# Nanobody design against the molybdopterin synthase sulfur carrier subunit

This site asks a binder to cover greasy phenylalanine, isoleucine and proline side chains while accommodating the acidic glutamates around them. Burying nonpolar surface generally helps binding, but burying a charge without a partner is costly. The target is the molybdopterin synthase sulfur carrier subunit from Bacillales, and the binder is a 120-residue nanobody. All structures here are models, and all outcomes are predictions drawn from them, not measurements.

Target sequence: MIKVLFFAGMQEAAGTSEMTWDRETVTVEEVRKHVQEVYPQLVQAGVVPVAVNEEFAGEEDPVQAGDTVAFIPPVSGG

Starting nanobody: QVQLQESGGGLVQAGGSLRLSCAASGSISSALLVGWYRQAPGKQRELVAAIIFGRLILYANSVKGRFTISRDNAANTVYLQMNSLKPEDTAVYYCNVGRRDSSGELYDYWGQGTQVTVSS

A model of the two together, with the target as the first chain:
């Protein structure tokens, strides 16, 4: 299970602070696409900074089961 | 439940400085995110600065090199030092804290906002 955290305006837009994804290994880019599929209203999910296990991560960085991915939005929807 | 109260806003001339404070009614040492957002009239609320996971620091490009976020965990207070202020920095500034409660749920807390007005 990969855990995804939403803060600030993304949490408000998603209607939840967290989601999970049952995958073994993916990339940050794949996590972004999946988040946009589940929550199409999170239009900024493709561009905002992402941290994997409390480290800023690039698009091709691996994300594994047990990892936490945090989306840090630069623009709040409120 | 955490309550947040901002202070330190006001009117300042361009090129001046202000220091914003955000006093929290509970501990912020375990907060996953502490930060500052701002909203100018007719615009969306935008991130200014954040401390994430207690160590990652993010700034909006428009404020890099001019603003500094910091915190004092013993005082449960978050700060924003704003230097070289520009009229474009005029906005209501909001403190934001993302923290898990005792149930493990992540909650987002917002202050009431403090007005910063930068005259040219």
């Amino acid at each position: 299970m990969i855990k995804v955290l939403f803060f600030a305006g993304m949490q408000e837009a998603a209607g939840t602070s967290e989601m999970t994804w049952d995958r073994e290994t993916v990339t940050v880019e794949e996590v972004r696409k999946h988040v946009q599929e589940v929550y199409p209203q999170l239009v900024q999910a493709g561009v905002v900074p992402v941290a994997v296990n409390e480290e800023f991560a690039g698009e091709e960085d691996p994300v594994q089961a047990g990892d936490t991915v945090a989306f840090i939005p630069p623009v709040s929807g409120g | 439940q955490v309550q947040l109260q901002e202070s330190g806003g006001g009117l300042v001339q361009a090129g001046g400085s202000l220091r914003l404070s955000c006093a929290a009614s509970g501990s912020i040492s375990s907060a996953l995110l502490v930060g500052w957002y701002r909203q100018a009239p007719g615009k969306q609320r935008e991130l200014v600065a954040a401390i994430i996971f207690g160590r990652l620091i993010l700034y909006a490009n428009s404020v890099k090199g001019r603003f500094t976020i910091s915190r004092d965990n013993a005082a449960n207070t978050v700060y924003l030092q704003m230097n070289s202020l520009k009229p474009e920095d005029t906005a209501v500034y909001y403190c934001n804290v993302g923290r898990r409660d005792s149930s493990g749920e992540l909650y987002d807390y917002w202050g009431q906002g403090t007005q910063v007005t930068v005259s040219s």

Numbering runs sequentially along each chain, without an antibody scheme. Every replacement is in the binder, and target residues are labeled as such. Each round modifies the current lead, initially the starting nanobody, and is compared with it.

## Round 1: leucine 33 to proline

This CDR1 replacement is predicted to be deleterious and is dropped. Leu33 rests against target Phe7, whereas the proline variant cannot be placed reliably. Proline restricts the backbone and lacks an amide hydrogen, so it may distort this part of the loop.

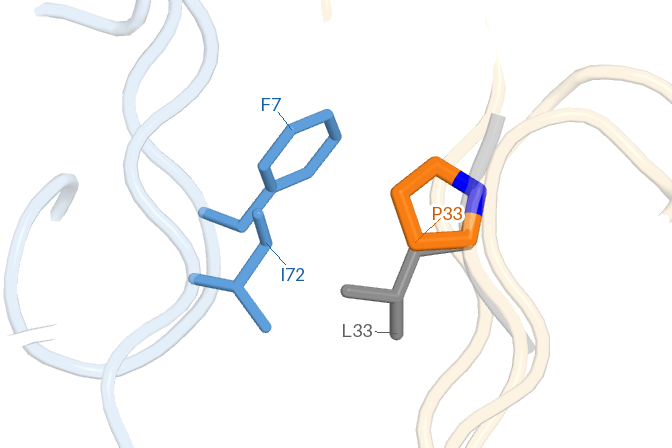
Leucine 33 to proline, overlaid on the earlier pose near target Phe7 and Ile72, with the old side chain gray, the new one orange and target residues blue. The close-ups each come from a single predicted structure, whose polar contacts are dashed; the text goes by what most predictions agree on, which may be fewer bonds.

## Round 2: arginine 55 to tyrosine and aspartate 108 to glutamate

The pair comes out behind in the prediction, with an uncertain pose, and is not kept. In CDR2, Arg55 forms a salt bridge with target Glu55 and a hydrogen bond to the target Glu54 backbone. In CDR3, Asp108 bonds to the target Ala8 backbone but lies near acidic target Glu12. Tyrosine removes a positive charge and glutamate extends a negative one, but neither can be blamed individually.

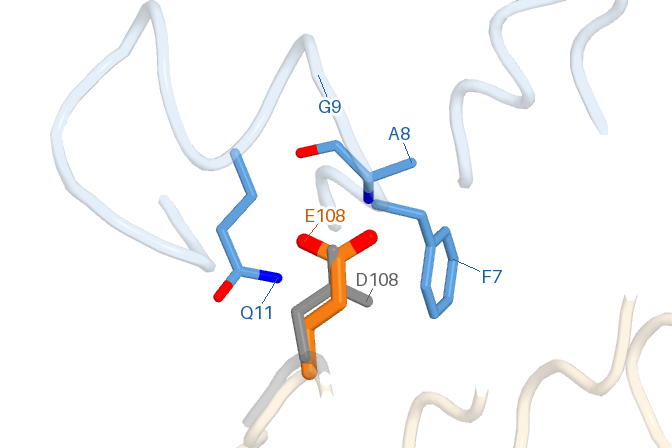
Aspartate 108 to glutamate, overlaid on the earlier pose near target Phe7, Ala8 and Gln11.

## Round 3: isoleucine 52 to serine and aspartate 108 to tyrosine

Computed binding goes down, and the starting design stays. Ile52 in CDR2 makes a hydrophobic contact with target Ile72 that small, polar serine is unlikely to reproduce. Tyrosine adds bulk where Asp108 bonds to target Ala8. With no dependable pose, either explanation remains possible.

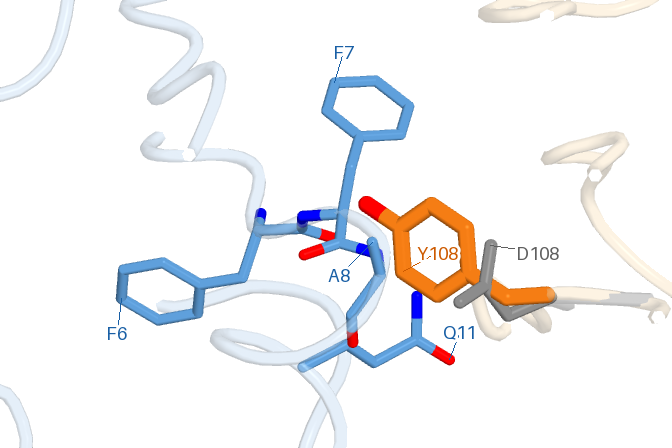
Aspartate 108 to tyrosine, overlaid on the earlier pose near target Phe7, Ala8 and Gln11.

## Round 4: asparagine 96 to valine

This CDR3 replacement is predicted to be neutral and is not adopted. Asn96 only grazes target Ala8, and valine makes no lasting contact. Elsewhere, binder Arg45 gains a salt bridge with target Glu12, binder Glu46 and Asp108 gain hydrogen bonds, and Asp108 escapes its nearby like charge, all without net benefit.

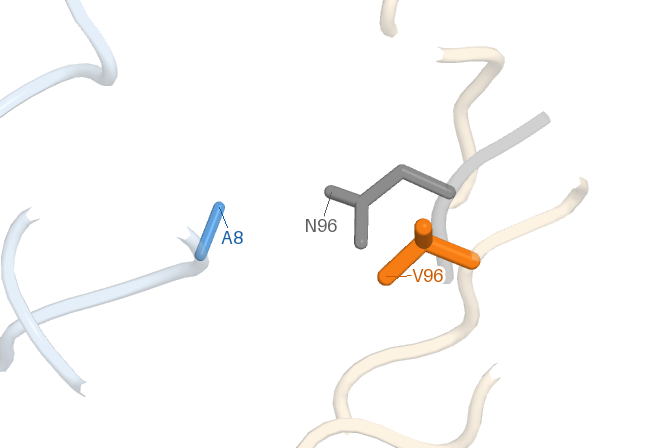
Asparagine 96 to valine, shown with target Ala8.

## Round 5: leucine 58 to arginine

Predicted affinity rises, and this CDR2 variant becomes the current lead. Leu58 lies against target Pro49 and Ile72, while arginine reaches target Val75. No salt bridge appears, so its long hydrocarbon stem may matter. Meanwhile, binder Glu46 bonds to target Ser76, and binder Asp108 meets target Phe7 and is no longer close to target Glu12.

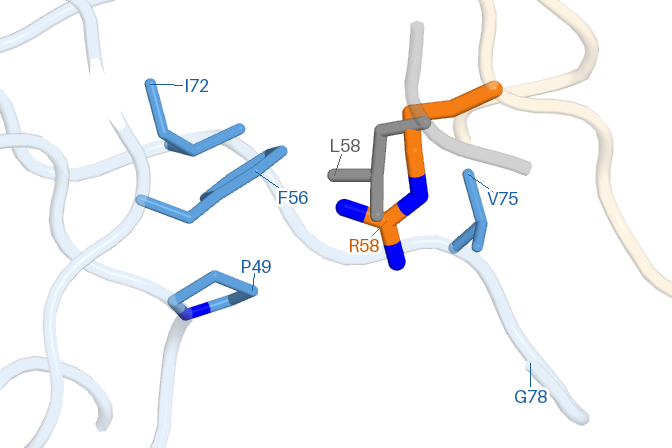
Leucine 58 to arginine, shown with target Pro49, Ile72 and Val75.

## Round 6: tyrosine 59 to arginine and aspartate 108 to methionine

Together these are computed to be favorable, and both are carried forward. Position 59 in CDR2 merely brushes target Val75 before and after. Met108 gives up the hydrogen bond to target Ala8, keeps contact with target Phe7 and adds target Gln11. Binder Arg58 also reaches target Ile72. A flexible, uncharged chain plausibly suits position 108, although its contribution is not isolated.

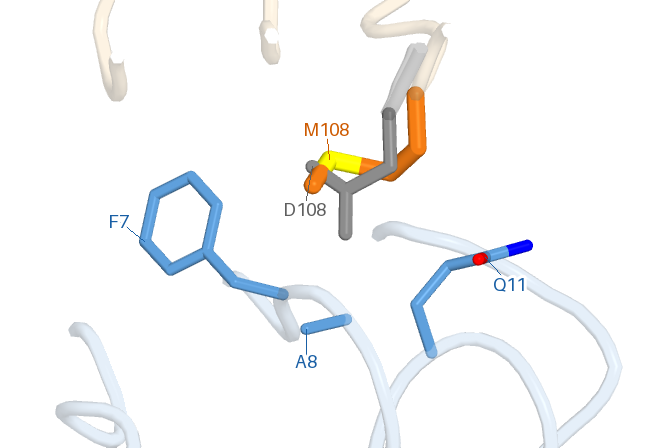
Aspartate 108 to methionine, shown with target Phe7, Ala8 and Gln11.

## Round 7: leucine 32 to glycine and leucine 106 to valine

Predicted affinity falls sharply, and the pair is discarded. Both leucines, in CDR1 and CDR3 respectively, cover target Phe7. Leu106 also lies against target Ser17 and makes backbone hydrogen bonds with it and target Glu18. Shortening both side chains probably uncovers the ring, but the variant has no trustworthy pose to confirm this.

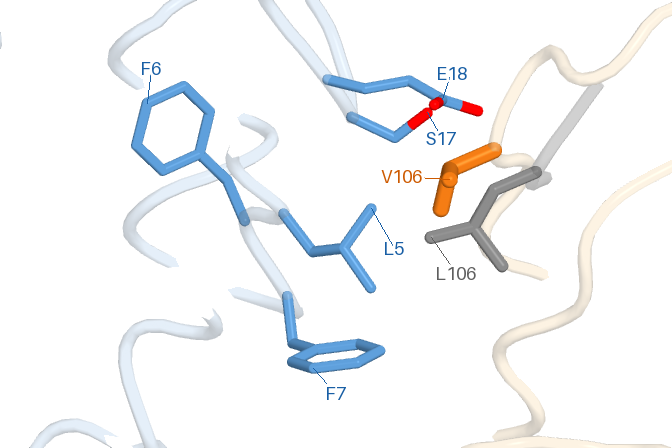
Leucine 106 to valine, overlaid on the earlier pose near target Phe7, Ser17 and Glu18.

## Round 8: phenylalanine 53 to lysine

The variant comes out far behind in the prediction and is set aside. Phe53 in CDR2 presses against target Glu54 and Ala70. Lysine might seem a natural partner for the glutamate, yet no convincing complex emerges. The position appears to need a broad nonpolar face more than a complementary charge.

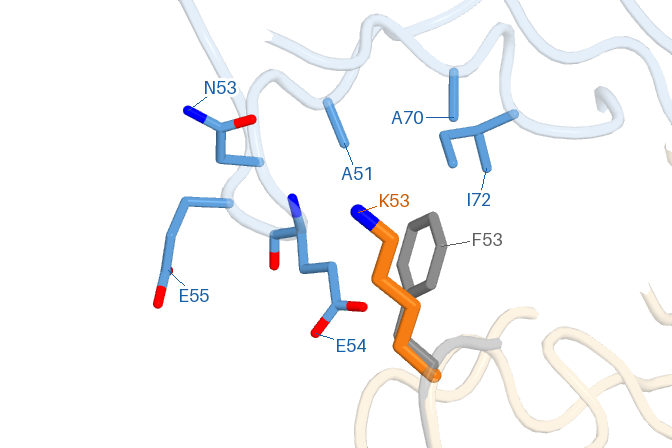
Phenylalanine 53 to lysine, overlaid on the earlier pose near target Glu54, Ala70 and Ile72.

## Round 9: arginine 58 to leucine

This reversion is predicted to be strongly deleterious, so arginine stays. Arg58 spans target Ile72 and Val75, a reach leucine may lack. The pose becomes uncertain even though the starting design accommodates leucine, suggesting that the intervening replacements increase reliance on arginine.

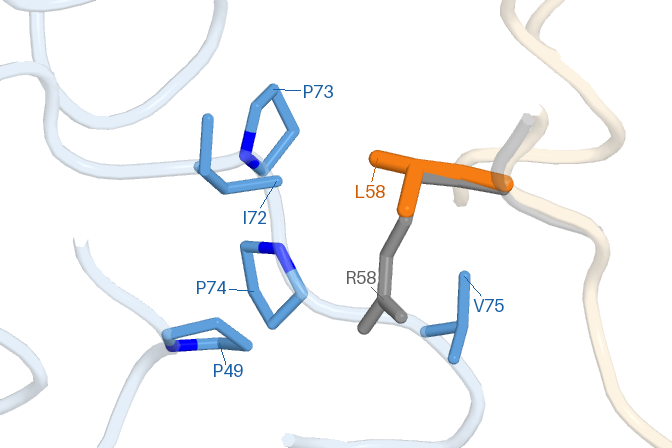
Arginine 58 to leucine, overlaid on the earlier pose near target Pro49, Ile72 and Val75.

## Round 10: asparagine 96 to methionine

Computed binding goes down steeply, and Asn96 is retained. Like valine, methionine trades a glancing contact with target Ala8 for no steady one. Binder Arg58 gains target Pro49, but in the framework Arg45 loses the salt bridge it now has with target Glu12, and Trp110 leaves target Ala8. The longer side chain may act indirectly by displacing neighbors.

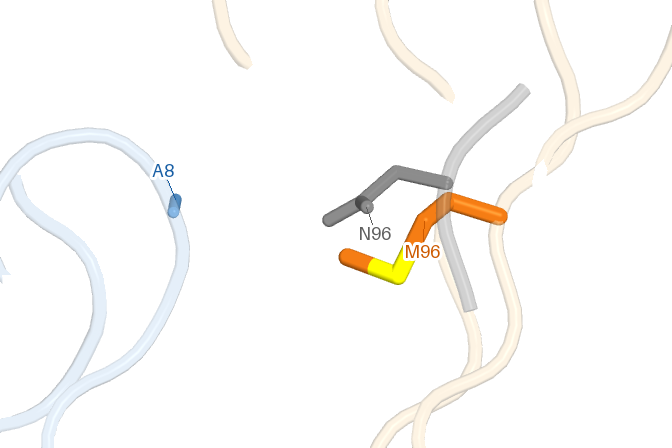
Asparagine 96 to methionine, shown with target Ala8.

## Round 11: leucine 106 to lysine

This replacement is computed to be highly unfavorable and is rejected. Leu106 fits against target Phe7 and Ser17, while the lysine variant lacks a reliable placement. Even with target Glu18 nearby, a charged chain seems a poor substitute for leucine's compact, nonpolar bulk.

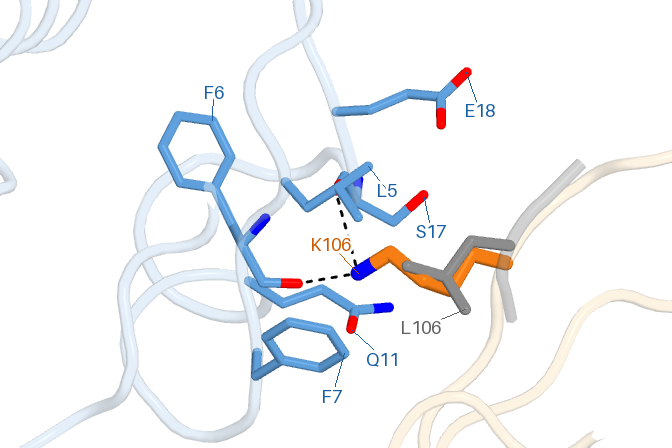
Leucine 106 to lysine, shown with target Phe7, Ser17 and Glu18.

## Round 12: leucine 32 to tyrosine

Predicted affinity falls a long way, leaving the current lead unchanged. Leu32 touches target Phe7, and although tyrosine could in principle stack on that ring, the modeled pose is doubtful. The larger, polar-tipped side chain may simply not fit.

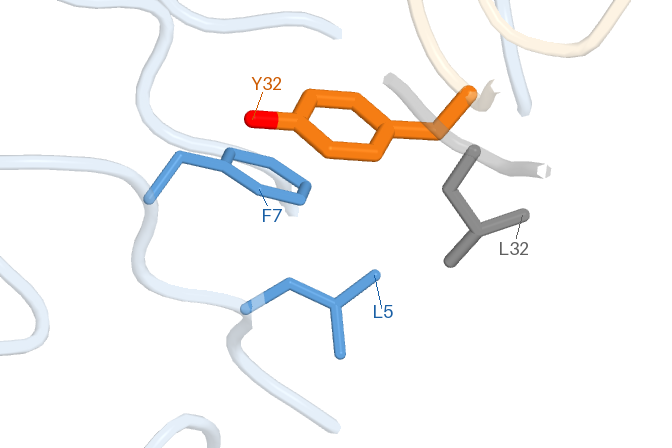
Leucine 32 to tyrosine, shown with target Leu5 and Phe7.

## Round 13: arginine 58 to tyrosine and glutamate 105 to tyrosine

The double replacement comes out far behind in the prediction and is dropped. Arg58 contacts target Ile72 and Val75, whereas Glu105 in CDR3 hardly meets target Glu18. The new pose is unresolved. Losing arginine's flexible reach would agree with round 9, but position 105 may contribute too.

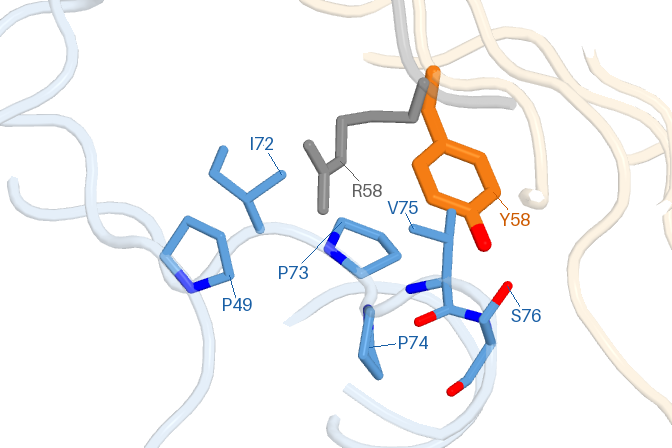
Arginine 58 to tyrosine, overlaid on the earlier pose near target Ile72, Pro74 and Val75.

## Round 14: leucine 33 to phenylalanine and leucine 56 to arginine

These are predicted to be severely deleterious together, and neither is kept. Leu33 now touches target Phe7 and Pro73, and Leu56 in CDR2 lies against target Phe56. Crowding at the first contact or added charge at the second could be responsible, but no dependable pose distinguishes them.

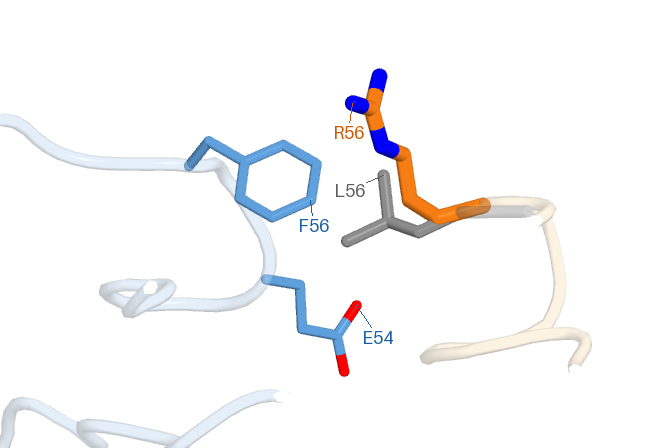
Leucine 56 to arginine, overlaid on the earlier pose near target Glu54 and Phe56.

## Round 15: arginine 55 to lysine

Computed binding goes up, and lysine enters the current lead. It preserves the hydrogen bond to the target Glu54 backbone and settles against that residue, while the salt bridge with target Glu55 disappears. That ion pair seems dispensable, perhaps because water competes well for surface charges.

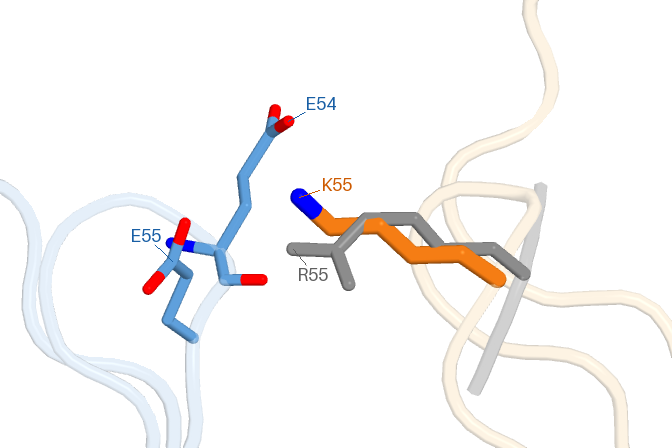
Arginine 55 to lysine, shown with target Glu54 and Glu55.

## Round 16: glycine 98 to serine

This CDR3 replacement is predicted to be beneficial and is retained. Glycine has no steady contact, whereas serine meets target Phe7. Binder Leu106 and Met108 both leave that ring, and Met108 gains target Glu12. Serine may fill a small gap or steady the loop.

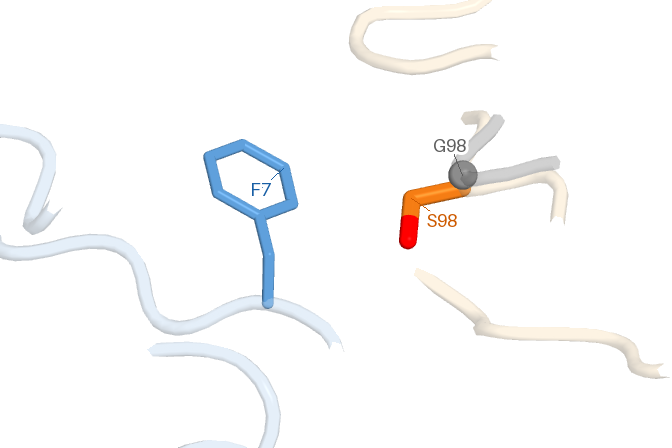
Glycine 98 to serine, shown with target Phe7.

## Round 17: leucine 106 to glycine

The change is computed to be very unfavorable, so leucine remains. Leu106 supplies side-chain contact and a backbone hydrogen bond at target Ser17, which glycine scarcely reaches. Binder Arg100 is no longer near the like charge of target Lys3, but this does not compensate. Leucine's bulk probably helps hold the backbone in position.

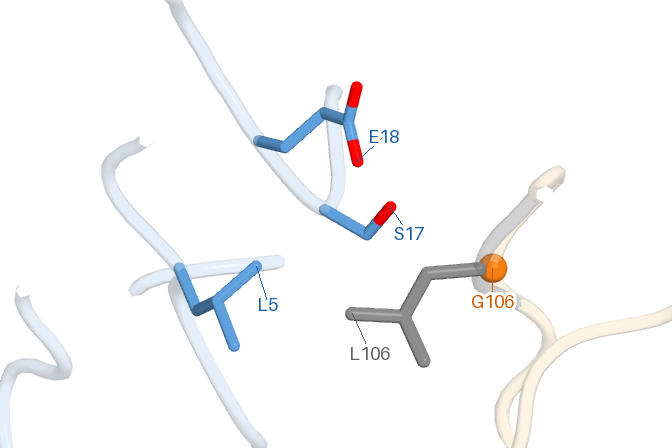
Leucine 106 to glycine, shown with target Leu5, Ser17 and Glu18.

## Round 18: lysine 55 to tyrosine and arginine 59 to glutamine

The pair comes out ahead in the prediction and becomes the current lead. Lys55 by now only leans on target Glu54, while tyrosine hydrogen-bonds to its backbone. Position 59 still just skims target Val75. Binder Phe53 exchanges target Leu5 for target Ala51 and Ile72, and binder Leu47 loses target Pro73. Neither replacement earns sole credit, but the contrast with round 2 shows that Tyr55 must be judged in context.

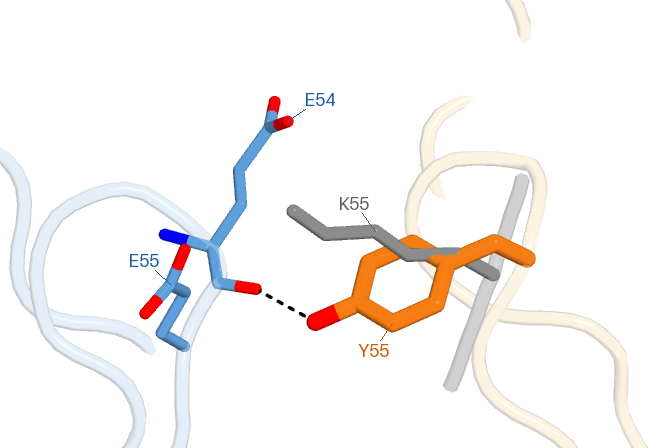
Lysine 55 to tyrosine, shown with target Glu54 and Glu55.

## The resulting design

The round 18 design is the best overall, with a confidently modeled interface and much stronger predicted binding than the start. It carries Tyr55, Arg58, Gln59, Ser98 and Met108.

Final sequence: QVQLQESGGGLVQAGGSLRLSCAASGSISSALLVGWYRQAPGKQRELVAAIIFGYLIRQANSVKGRFTISRDNAANTVYLQMNSLKPEDTAVYYCNVSRRDSSGELYMYWGQGTQVTVSS

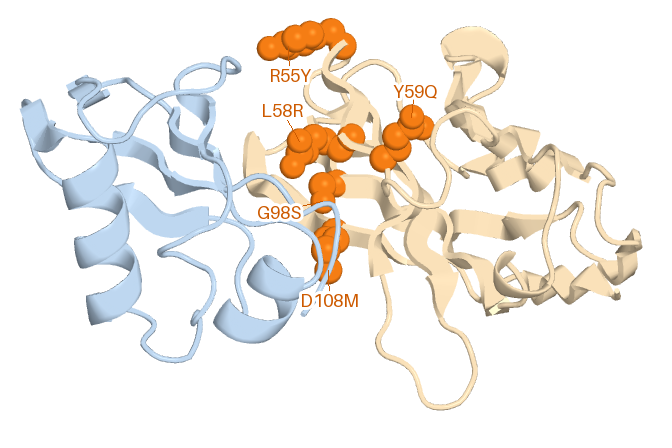
The final complex, with the target pale blue, the binder pale orange and side chains that differ from the start as orange spheres.

## What this target wants from a binder

The predictions favor close, mostly nonpolar cover of target Phe7, provided by binder Leu32, Leu33 and the small Ser98. In CDR2, they favor hydrophobic Ile52 and Phe53 against target Ile72, Leu56 against target Phe56, and a long, flexible Arg58 reaching target Val75. Position 55 appears to suit a hydrogen-bond donor to the target Glu54 backbone and need not be charged.

In CDR3, they favor Leu106 at target Ser17 and, with less direct evidence, uncharged Met108 along the target helix at Gln11 and Glu12. Binder Tyr37 and Trp110 meet target Ala8, while binder Arg45 and Arg100 form salt bridges with target Glu12 and Glu18, respectively. None of these four is tested by replacement.

The predictions argue against lysine at binder positions 53 and 106, glycine at 106, tyrosine at 32, proline at 33, leucine at 58 and methionine at 96. A nearby target glutamate is not enough reason to trade a fitted hydrophobic side chain for a positive charge.